# Designing a nanobody against a Mangrovimonas DUF2007 protein

A glutamate on a helix of the target, a DUF2007 domain-containing protein from Mangrovimonas, stood out in this site: side chains from two loops of the starting nanobody converged on it. Every structure here was computed, and each verdict came from a prediction rather than a measured affinity.

Target sequence: MKQVTVYSAKSDVKAMAIKNLLADNDISFTEIDKRDTSYANLFGNIEISVDETDAEKAQSLIEELQFEE

Starting nanobody: QVQLQESGGGLVQTGGSLRLSCKASGRSFRLLRFAWSRQAPGKQREFVASISPSGRRTYYSGSVKGRFTVSRDNAKETVYLQMNDLKPEDSAVYYCAATTTYSDDPTDLNYDYWGRGTQVTVSS

Predicted structure:
Amino acid sequence: MKQVTVYSAKSDVKAMAIKNLLADNDISFTEIDKRDTSYANLFGNIEISVDETDAEKAQSLIEELQFEE
Amino acid sequence: QVQLQESGGGLVQTGGSLRLSCKASGRSFRLLRFAWSRQAPGKQREFVASISPSGRRTYYSGSVKGRFTVSRDNAKETVYLQMNDLKPEDSAVYYCAATTTYSDDPTDLNYDYWGRGTQVTVSS
């Protein structure tokens, strides 16, 4: 199954908020912390990916969260 | 894979208007958020505007807010940048960019797909 990256966060707090949102909606995800894999990448992020079949739902949930700020 | 094709650039006098188009081809247009960026010779690429996949959230750099409007038409798979009250400092190559990924900073330029750019030149 193909993975689609749907969120990139600089902070653990934001990444956790997104993971909790996805879990609450029964969406499986993969987290990759690129800060650990890049020696000179001071701008590395925590990336959250979902299966392609869940991507639209995941994005809709994330957009609603950001929309309410 | 997504290909992006910008059009609508050209030469315009100060105070004039242009409308740029970004036609997306490939798959997943509804999953893409889009940004417009620009780059003048010898300068770093800078954020201009962005629009969410739903079209409900838009963001603008301070230098263009109130003058530029970003929009999208999902049926035509096209994103637009309406540029009004153009100034010489708006002269640049304008690039369309797209990604599936949301981020903490809606003005960053960490996008997966980029167009070839279209030149906008504003004469005094």
């Amino acid at each position: 199954m193909k993975q689609v990256t749907v969120y990139s966060a600089k902070s653990d707090v934001k990444a956790m908020a997104i993971k909790n949102l996805l879990a609450d909606n029964d969406i499986s995800f993969t987290e990759i912390d690129k800060r650990d894999t890049s020696y000179a990448n001071l701008f590395g992020n925590i990336e959250i990916s979902v299966d392609e079949t869940d991507a639209e739902k995941a994005q809709s949930l994330i957009e609603e969260l950001q929309f309410e700020e | 894979q997504v290909q992006l094709q910008e059009s609508g650039g050209g030469l315009v006098q100060t105070g004039g208007s242009l409308r740029l188009s970004c036609k997306a081809s490939g798959r997943s247009f509804r999953l893409l958020r889009f940004a417009w960026s620009r780059q003048a010779p010898g300068k770093q690429r800078e954020f201009v505007a962005s629009i969410s996949p739903s079209g409900r959230r838009t963001y603008y750099s301070g230098s263009v807010k109130g003058r530029f409007t970003v929009s999208r038409d999902n049926a035509k798979e096209t994103v637009y940048l309406q540029m009004n009250d153009l100034k010489p400092e708006d002269s640049a190559v304008y690039y369309c960019a797209a990604t599936t990924t949301y981020s903490d900073d809606p003005t960053d330029l960490n996008y997966d797909y980029w167009g070839r750019g279209t030149q906008v030149t504003v004469s005094s």

Residues are numbered sequentially along each chain, without an antibody numbering scheme. The glutamate was the target's E63, which met S52, S54, R56 and R57 of CDR2 and Y102 of CDR3. CDR3 also ran along the target's strand from V4 to S8, while L31 of CDR1 rested on the helix near the target's Q59. All mutations were in the binder, each made on the running best.

Design 1. The model output for R57T was improved binding to the target. In CDR2, the arginine had lain against the target's E63 and F67 without forming a salt bridge. Threonine kept the F67 contact and hydrogen-bonded to E63, so a short hydroxyl side chain may have suited that spacing better. R57T was carried forward.

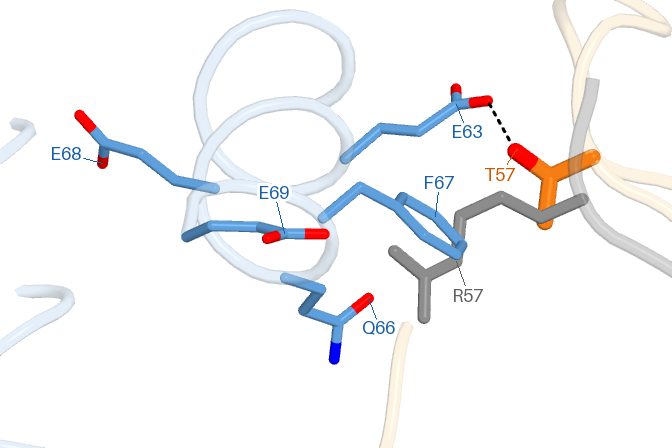
R57T near the target's E63 and F67, with the old side chain gray, the new one orange and target residues blue. These views use one predicted model apiece and draw its polar contacts as dashes; the description keeps to bonds found in a majority of the models.

Design 2. The G55F variant was predicted to bind less strongly, and it was set aside. Neither glycine nor phenylalanine at this CDR2 position made steady contact with the target, so the contacts did not explain the loss. The loop may have needed a backbone shape that glycine adopts easily.

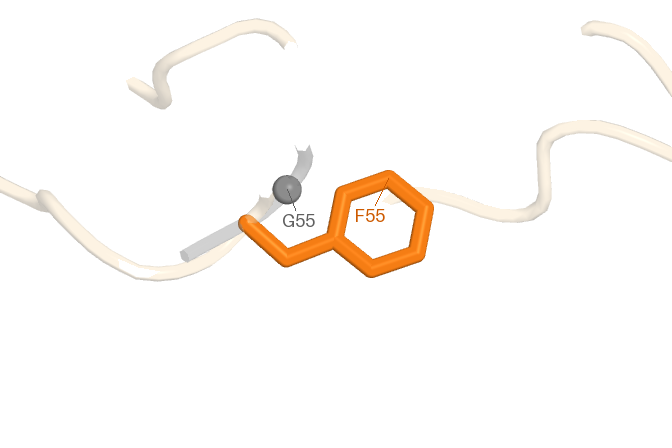
G55F, with no target residue close enough to draw.

Design 3. T100E was evaluated, and this binder was predicted to bind far more weakly than the running best. The CDR3 threonine had touched the target's V4 and hydrogen-bonded to the backbone of T5, while its own backbone bonded to Q59. With glutamate, the model could not place the binder reliably. A longer, charged side chain probably fitted poorly between strand and helix.

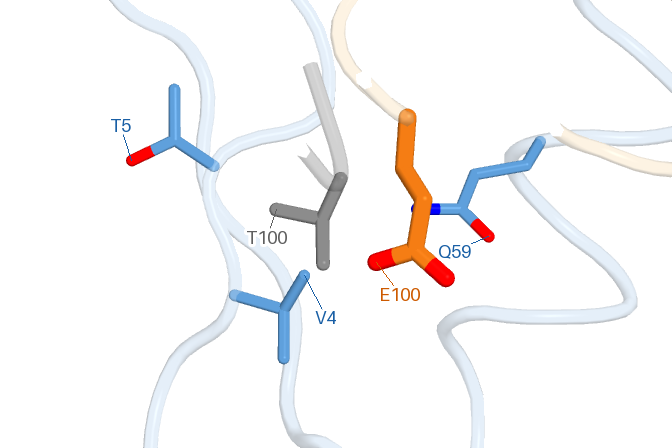
T100E beside the target's V4, T5 and Q59.

Design 4. The T101N change seemed to hurt badly in the model. This next CDR3 threonine had lain along the target's strand from T5 to S8, hydrogen-bonding to the T5 backbone. Asparagine left no trustworthy pose. It can form hydrogen bonds too, but it lacks threonine's methyl group and its branch next to the backbone, which may have mattered more.

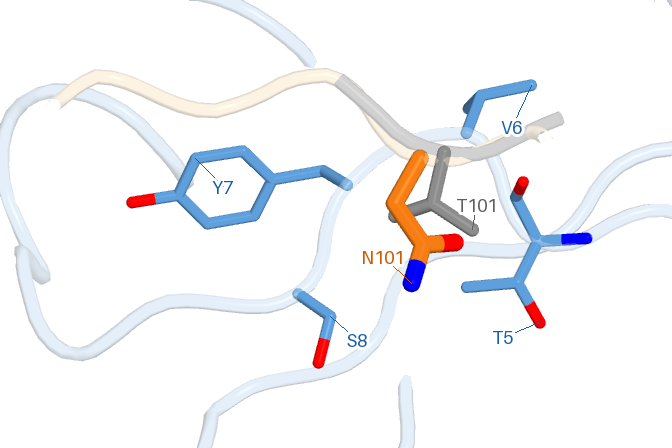
T101N along the target's T5, V6, Y7 and S8.

Design 5. R30N and G55F were tried together, and binding dropped sharply, per the model. In CDR1, a salt bridge from R30 to the target's E56 became a neutral hydrogen bond, and the binder's L31 stopped packing against the target's Q59. F55 again made no steady contact. G55F alone had cost less, suggesting that giving up the charge pair added to the damage.

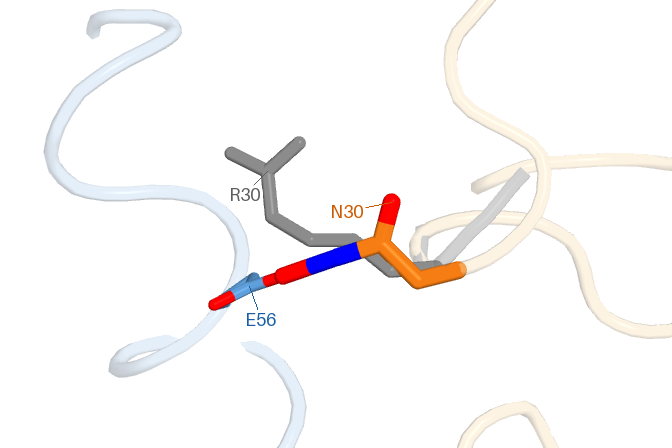
R30N beside the target's E56.

Design 6. L31F, within CDR1, was predicted to strongly disfavor binding. Leucine had nestled against the target's A55, E56 and Q59, with a backbone hydrogen bond to Q59. The phenylalanine variant had no dependable pose. Both residues are hydrophobic, so the likely problem was fitting a broad, rigid ring against the helix.

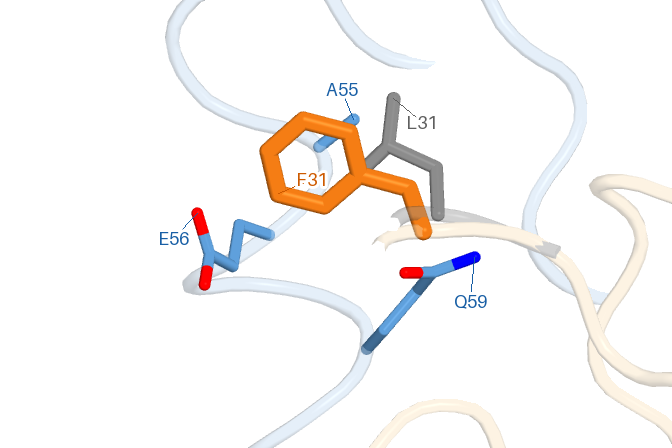
L31F laid onto the earlier design's pose, beside the target's A55, E56 and Q59.

Design 7. The model output for D104Y was severely impaired binding. The CDR3 aspartate had hydrogen-bonded to the target's Y7 and touched A9; tyrosine instead leaned on Y7, K14 and E69. Along the same loop, T101 and Y102 lost hydrogen bonds to the target's strand, and Y102 lost contact with the target's Q59. Accommodating the ring apparently pulled CDR3 out of place.

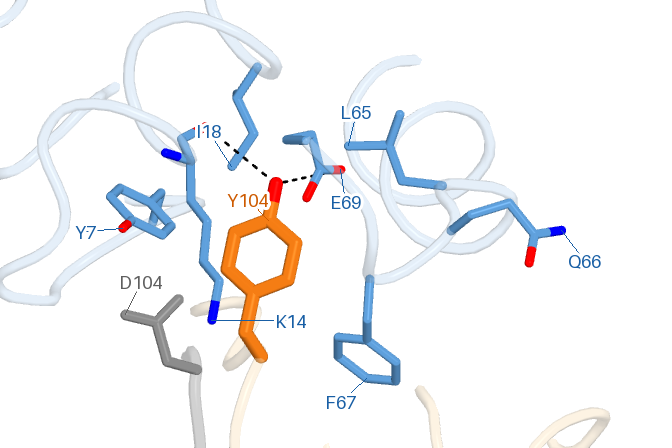
D104Y near the target's Y7, K14 and E69.

Design 8. The T100M variant was expected to bind much less strongly. The model found no convincing pose to replace threonine's contacts with the target's V4, T5 and Q59. Methionine is uncharged, so charge alone was unlikely to explain the earlier glutamate result. Both replacements were longer than threonine and lacked its hydroxyl.

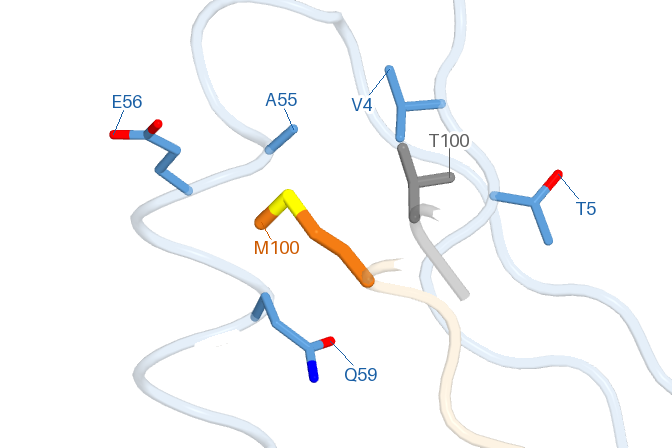
T100M near the target's V4, T5 and Q59.

Design 9. P53R was evaluated, and this binder was expected to bind more weakly than the running best. The CDR2 proline had only grazed the target's Q59. Arginine packed against it, hydrogen-bonded to Q59 and S60, and formed a salt bridge with E63. However, the binder's T57 lost its own bond to E63, so the new contacts may have disrupted a better arrangement.

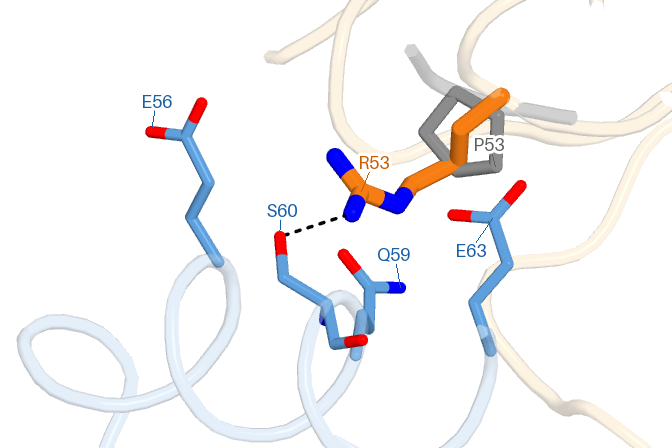
P53R near the target's Q59, S60 and E63.

Design 10. Together, the S52R and Y102H changes seemed to hurt greatly in the model. Arginine traded serine's hydrogen bond to the target's E63 for packing and a bond to that residue's backbone. Histidine kept the backbone pairing with the target's V6 and S8, but lost tyrosine's contacts with Y7 and Q59 and its bond to E63. The binder's S103 also let go of the target's Q66. Gains at the binder's S54 and R56 did not compensate, and neither mutation could be blamed individually.

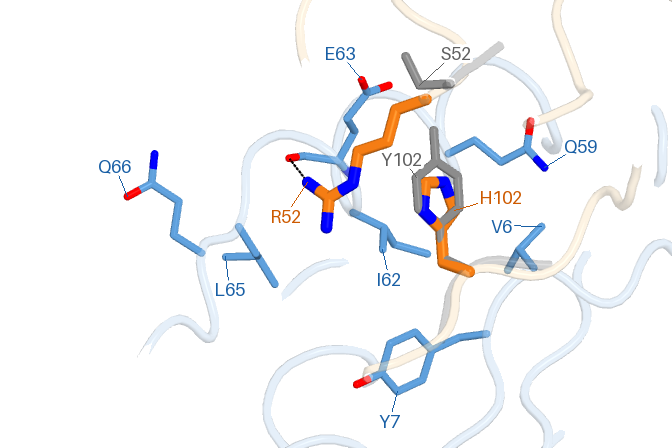
Y102H and S52R, with target residues including V6, Y7, Q59, I62 and E63.

Design 11. P53A was tried, and binding rose, per the model. Like proline, alanine only brushed the target's Q59, so the effect was probably indirect, perhaps through a more relaxed CDR2. The binder's R56 gained a hydrogen bond to the target's S60, and D104 a salt bridge to the target's K14. Meanwhile, the binder's L31 and Y102 lost packing against the target's Q59 and E63 respectively, and Y102 also lost its E63 bond. P53A joined R57T in the running best.

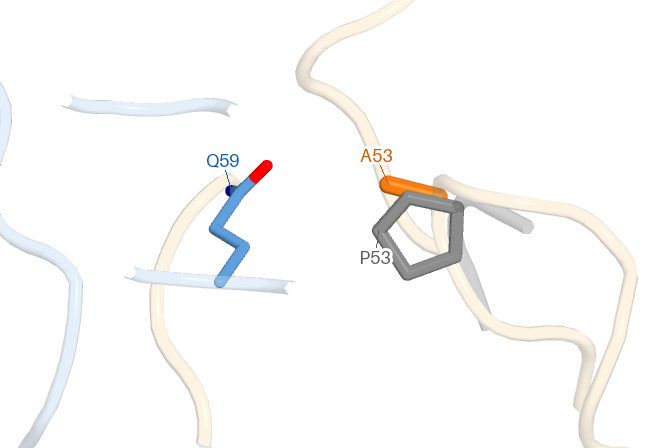
P53A beside the target's Q59.

Design 12. G55F, now in a CDR2 carrying A53, was predicted to disfavor binding. The ring still found no steady partner, and the neighboring R56 lost its hydrogen bond to the target's S60. This fitted the idea that glycine helped shape the loop.

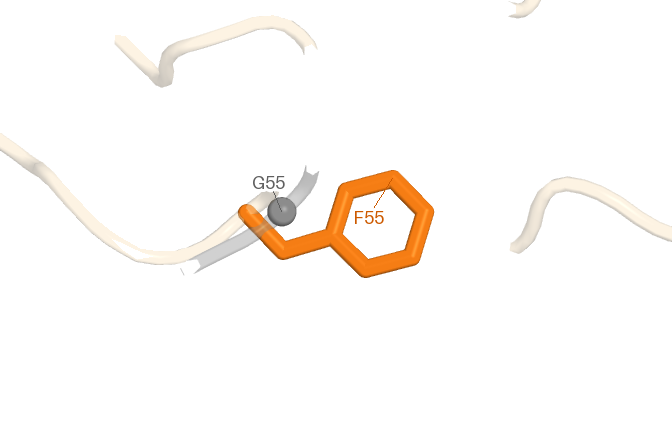
G55F, with no target residue near enough to be shown.

Design 13. The model output for S52H with T100Y was greatly impaired binding, with no reliable pose. Rings replaced two small hydroxyl side chains, one that had bonded to the target's E63 and one to the T5 backbone. The earlier results at position 100 made tyrosine a plausible cause, but the pair did not separate their effects.

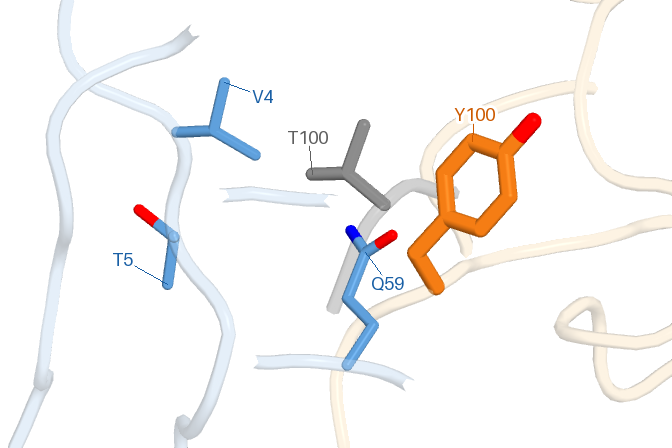
T100Y beside the target's V4, T5 and Q59.

Design 14. The T101I variant was predicted to bind about as strongly as the running best, which stayed unchanged. Isoleucine gave up the hydrogen bond to the target's T5 backbone but still lay against T5, Y7 and S8. Unlike asparagine, it shares threonine's beta-branched shape, which favors an extended backbone and seemed to matter more than the hydroxyl.

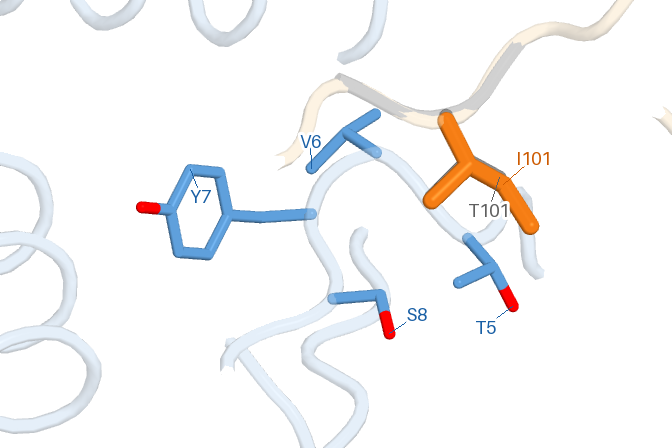
T101I along the target's T5, V6, Y7 and S8.

Design 15. S28G and Y102N were evaluated together, and this binder was predicted to bind far more weakly than the running best. Glycine removed a CDR1 hydrogen bond to the target's E52. Asparagine kept the strand pairing and the contact with the target's I62, but no longer reached Y7 or Q59. The binder's R56 and T57 also lost hydrogen bonds, although L31 and S54 gained contacts. The missing tyrosine ring may have mattered, but its effect was not isolated.

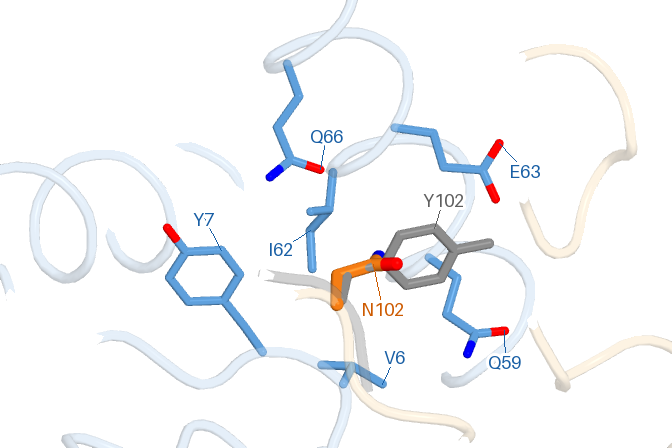
Y102N near the target's V6, Y7, Q59 and I62.

Design 16. The L31Y change seemed to hurt severely in the model. Leucine had rested on the target's A55 and E56 and held Q59 through its backbone, whereas tyrosine gave no credible pose. As with phenylalanine, this patch of helix apparently had no room for an aromatic ring.

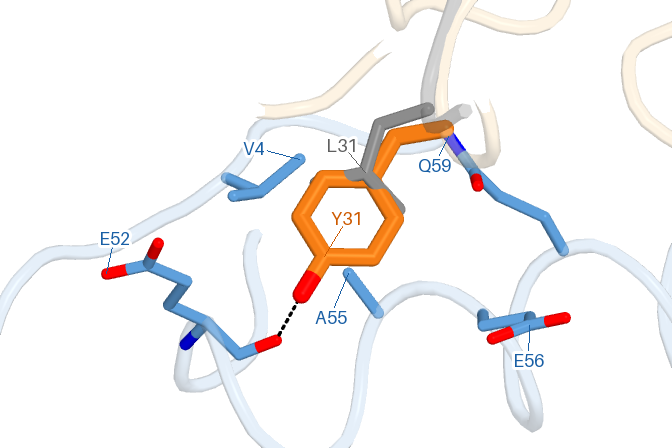
L31Y near the target's A55, E56 and Q59.

Design 17. R30W and Y59N were tried together, and binding dropped, per the model. Tryptophan touched the target's E56 but could not replace arginine's salt bridge. In CDR2, asparagine lost the contact that tyrosine had made with the target's F67. Either loss, or both, could have been responsible.

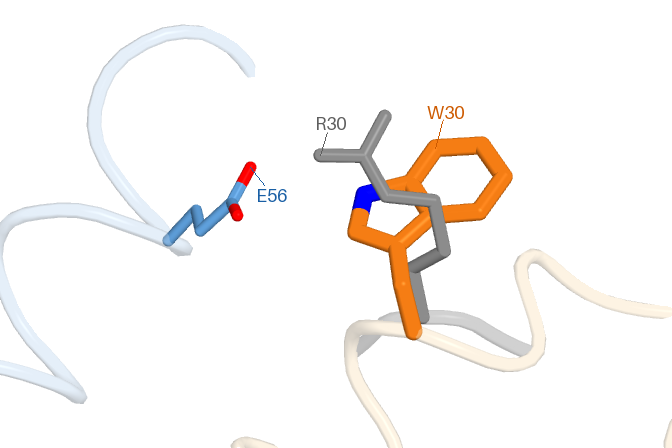
R30W beside the target's E56.

Design 18. T101V, within CDR3, had a roughly neutral influence on predicted binding and was not kept. Valine, nearly threonine's shape, preserved the contacts with the target's T5, Y7 and S8 without the hydrogen bond. The binder's T57 and Y59 slipped off the target's F67 at no clear cost. Branching again looked like the important feature at position 101.

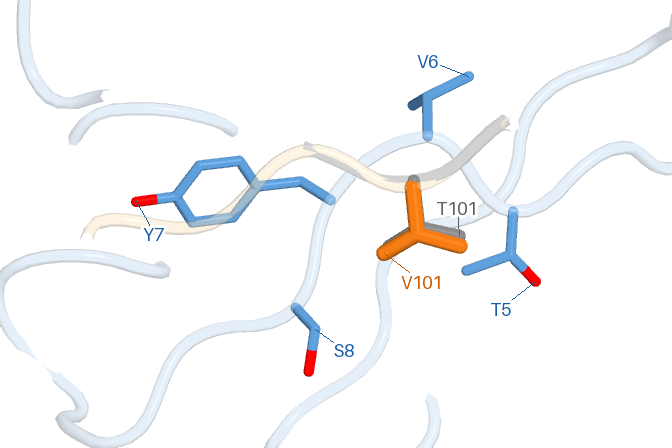
T101V along the target's T5, V6, Y7 and S8.

Design 19. The model output for Y59F with S103T was improved binding, and both were kept. Phenylalanine still packed against the target's F67, and threonine preserved serine's backbone hydrogen bond to Q66. Elsewhere, the binder's R56 gained a salt bridge to the target's E68, while D104 lost its bridge to K14. The contacts did not clearly explain the gain or show which mutation supplied it.

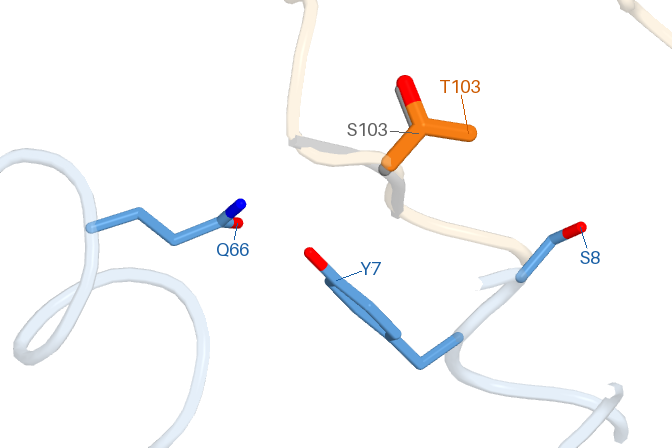
S103T near the target's Y7, S8 and Q66.

Design 19 was the best overall, carrying P53A, R57T, Y59F and S103T. It had a confidently modelled interface and was predicted to bind far better than the starting nanobody.

Final nanobody: QVQLQESGGGLVQTGGSLRLSCKASGRSFRLLRFAWSRQAPGKQREFVASISASGRTTFYSGSVKGRFTVSRDNAKETVYLQMNDLKPEDSAVYYCAATTTYTDDPTDLNYDYWGRGTQVTVSS

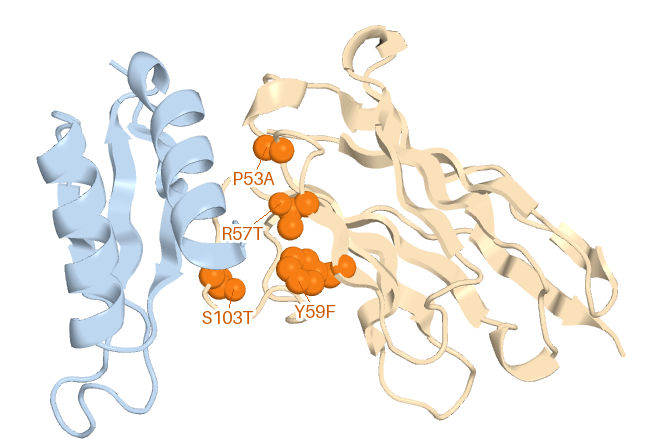
The whole final complex, with the target pale blue, the binder pale orange and side chains that differ from the start as orange spheres.

Against this target, the predictions favored a CDR3 fitted closely along the strand from V4 to S8. That meant threonine at binder position 100, a beta-branched residue at 101 and aspartate rather than a bulky ring at 104. Y102 paired with the strand while spanning the target's Y7, Q59 and I62, and looked worth keeping, although it was only replaced alongside other mutations.

On the helix, the predictions favored leucine at binder position 31 and, less certainly, arginine at 30 opposite the target's E56. Around the target's E63, they favored short hydroxyl side chains at binder positions 52, 54 and 57, with the direct evidence coming from 57. R56 supplied a complementary charge, alanine at 53 and glycine at 55 suited the loop, and a ring at 59 met the target's F67.

The changes to avoid were aromatics at binder position 31, phenylalanine at 55, long side chains at 53 or 100, asparagine at 101 and tyrosine at 104. Extra bulk tended to lower predicted binding even when it added contacts, while the gains came from smaller or closely similar side chains.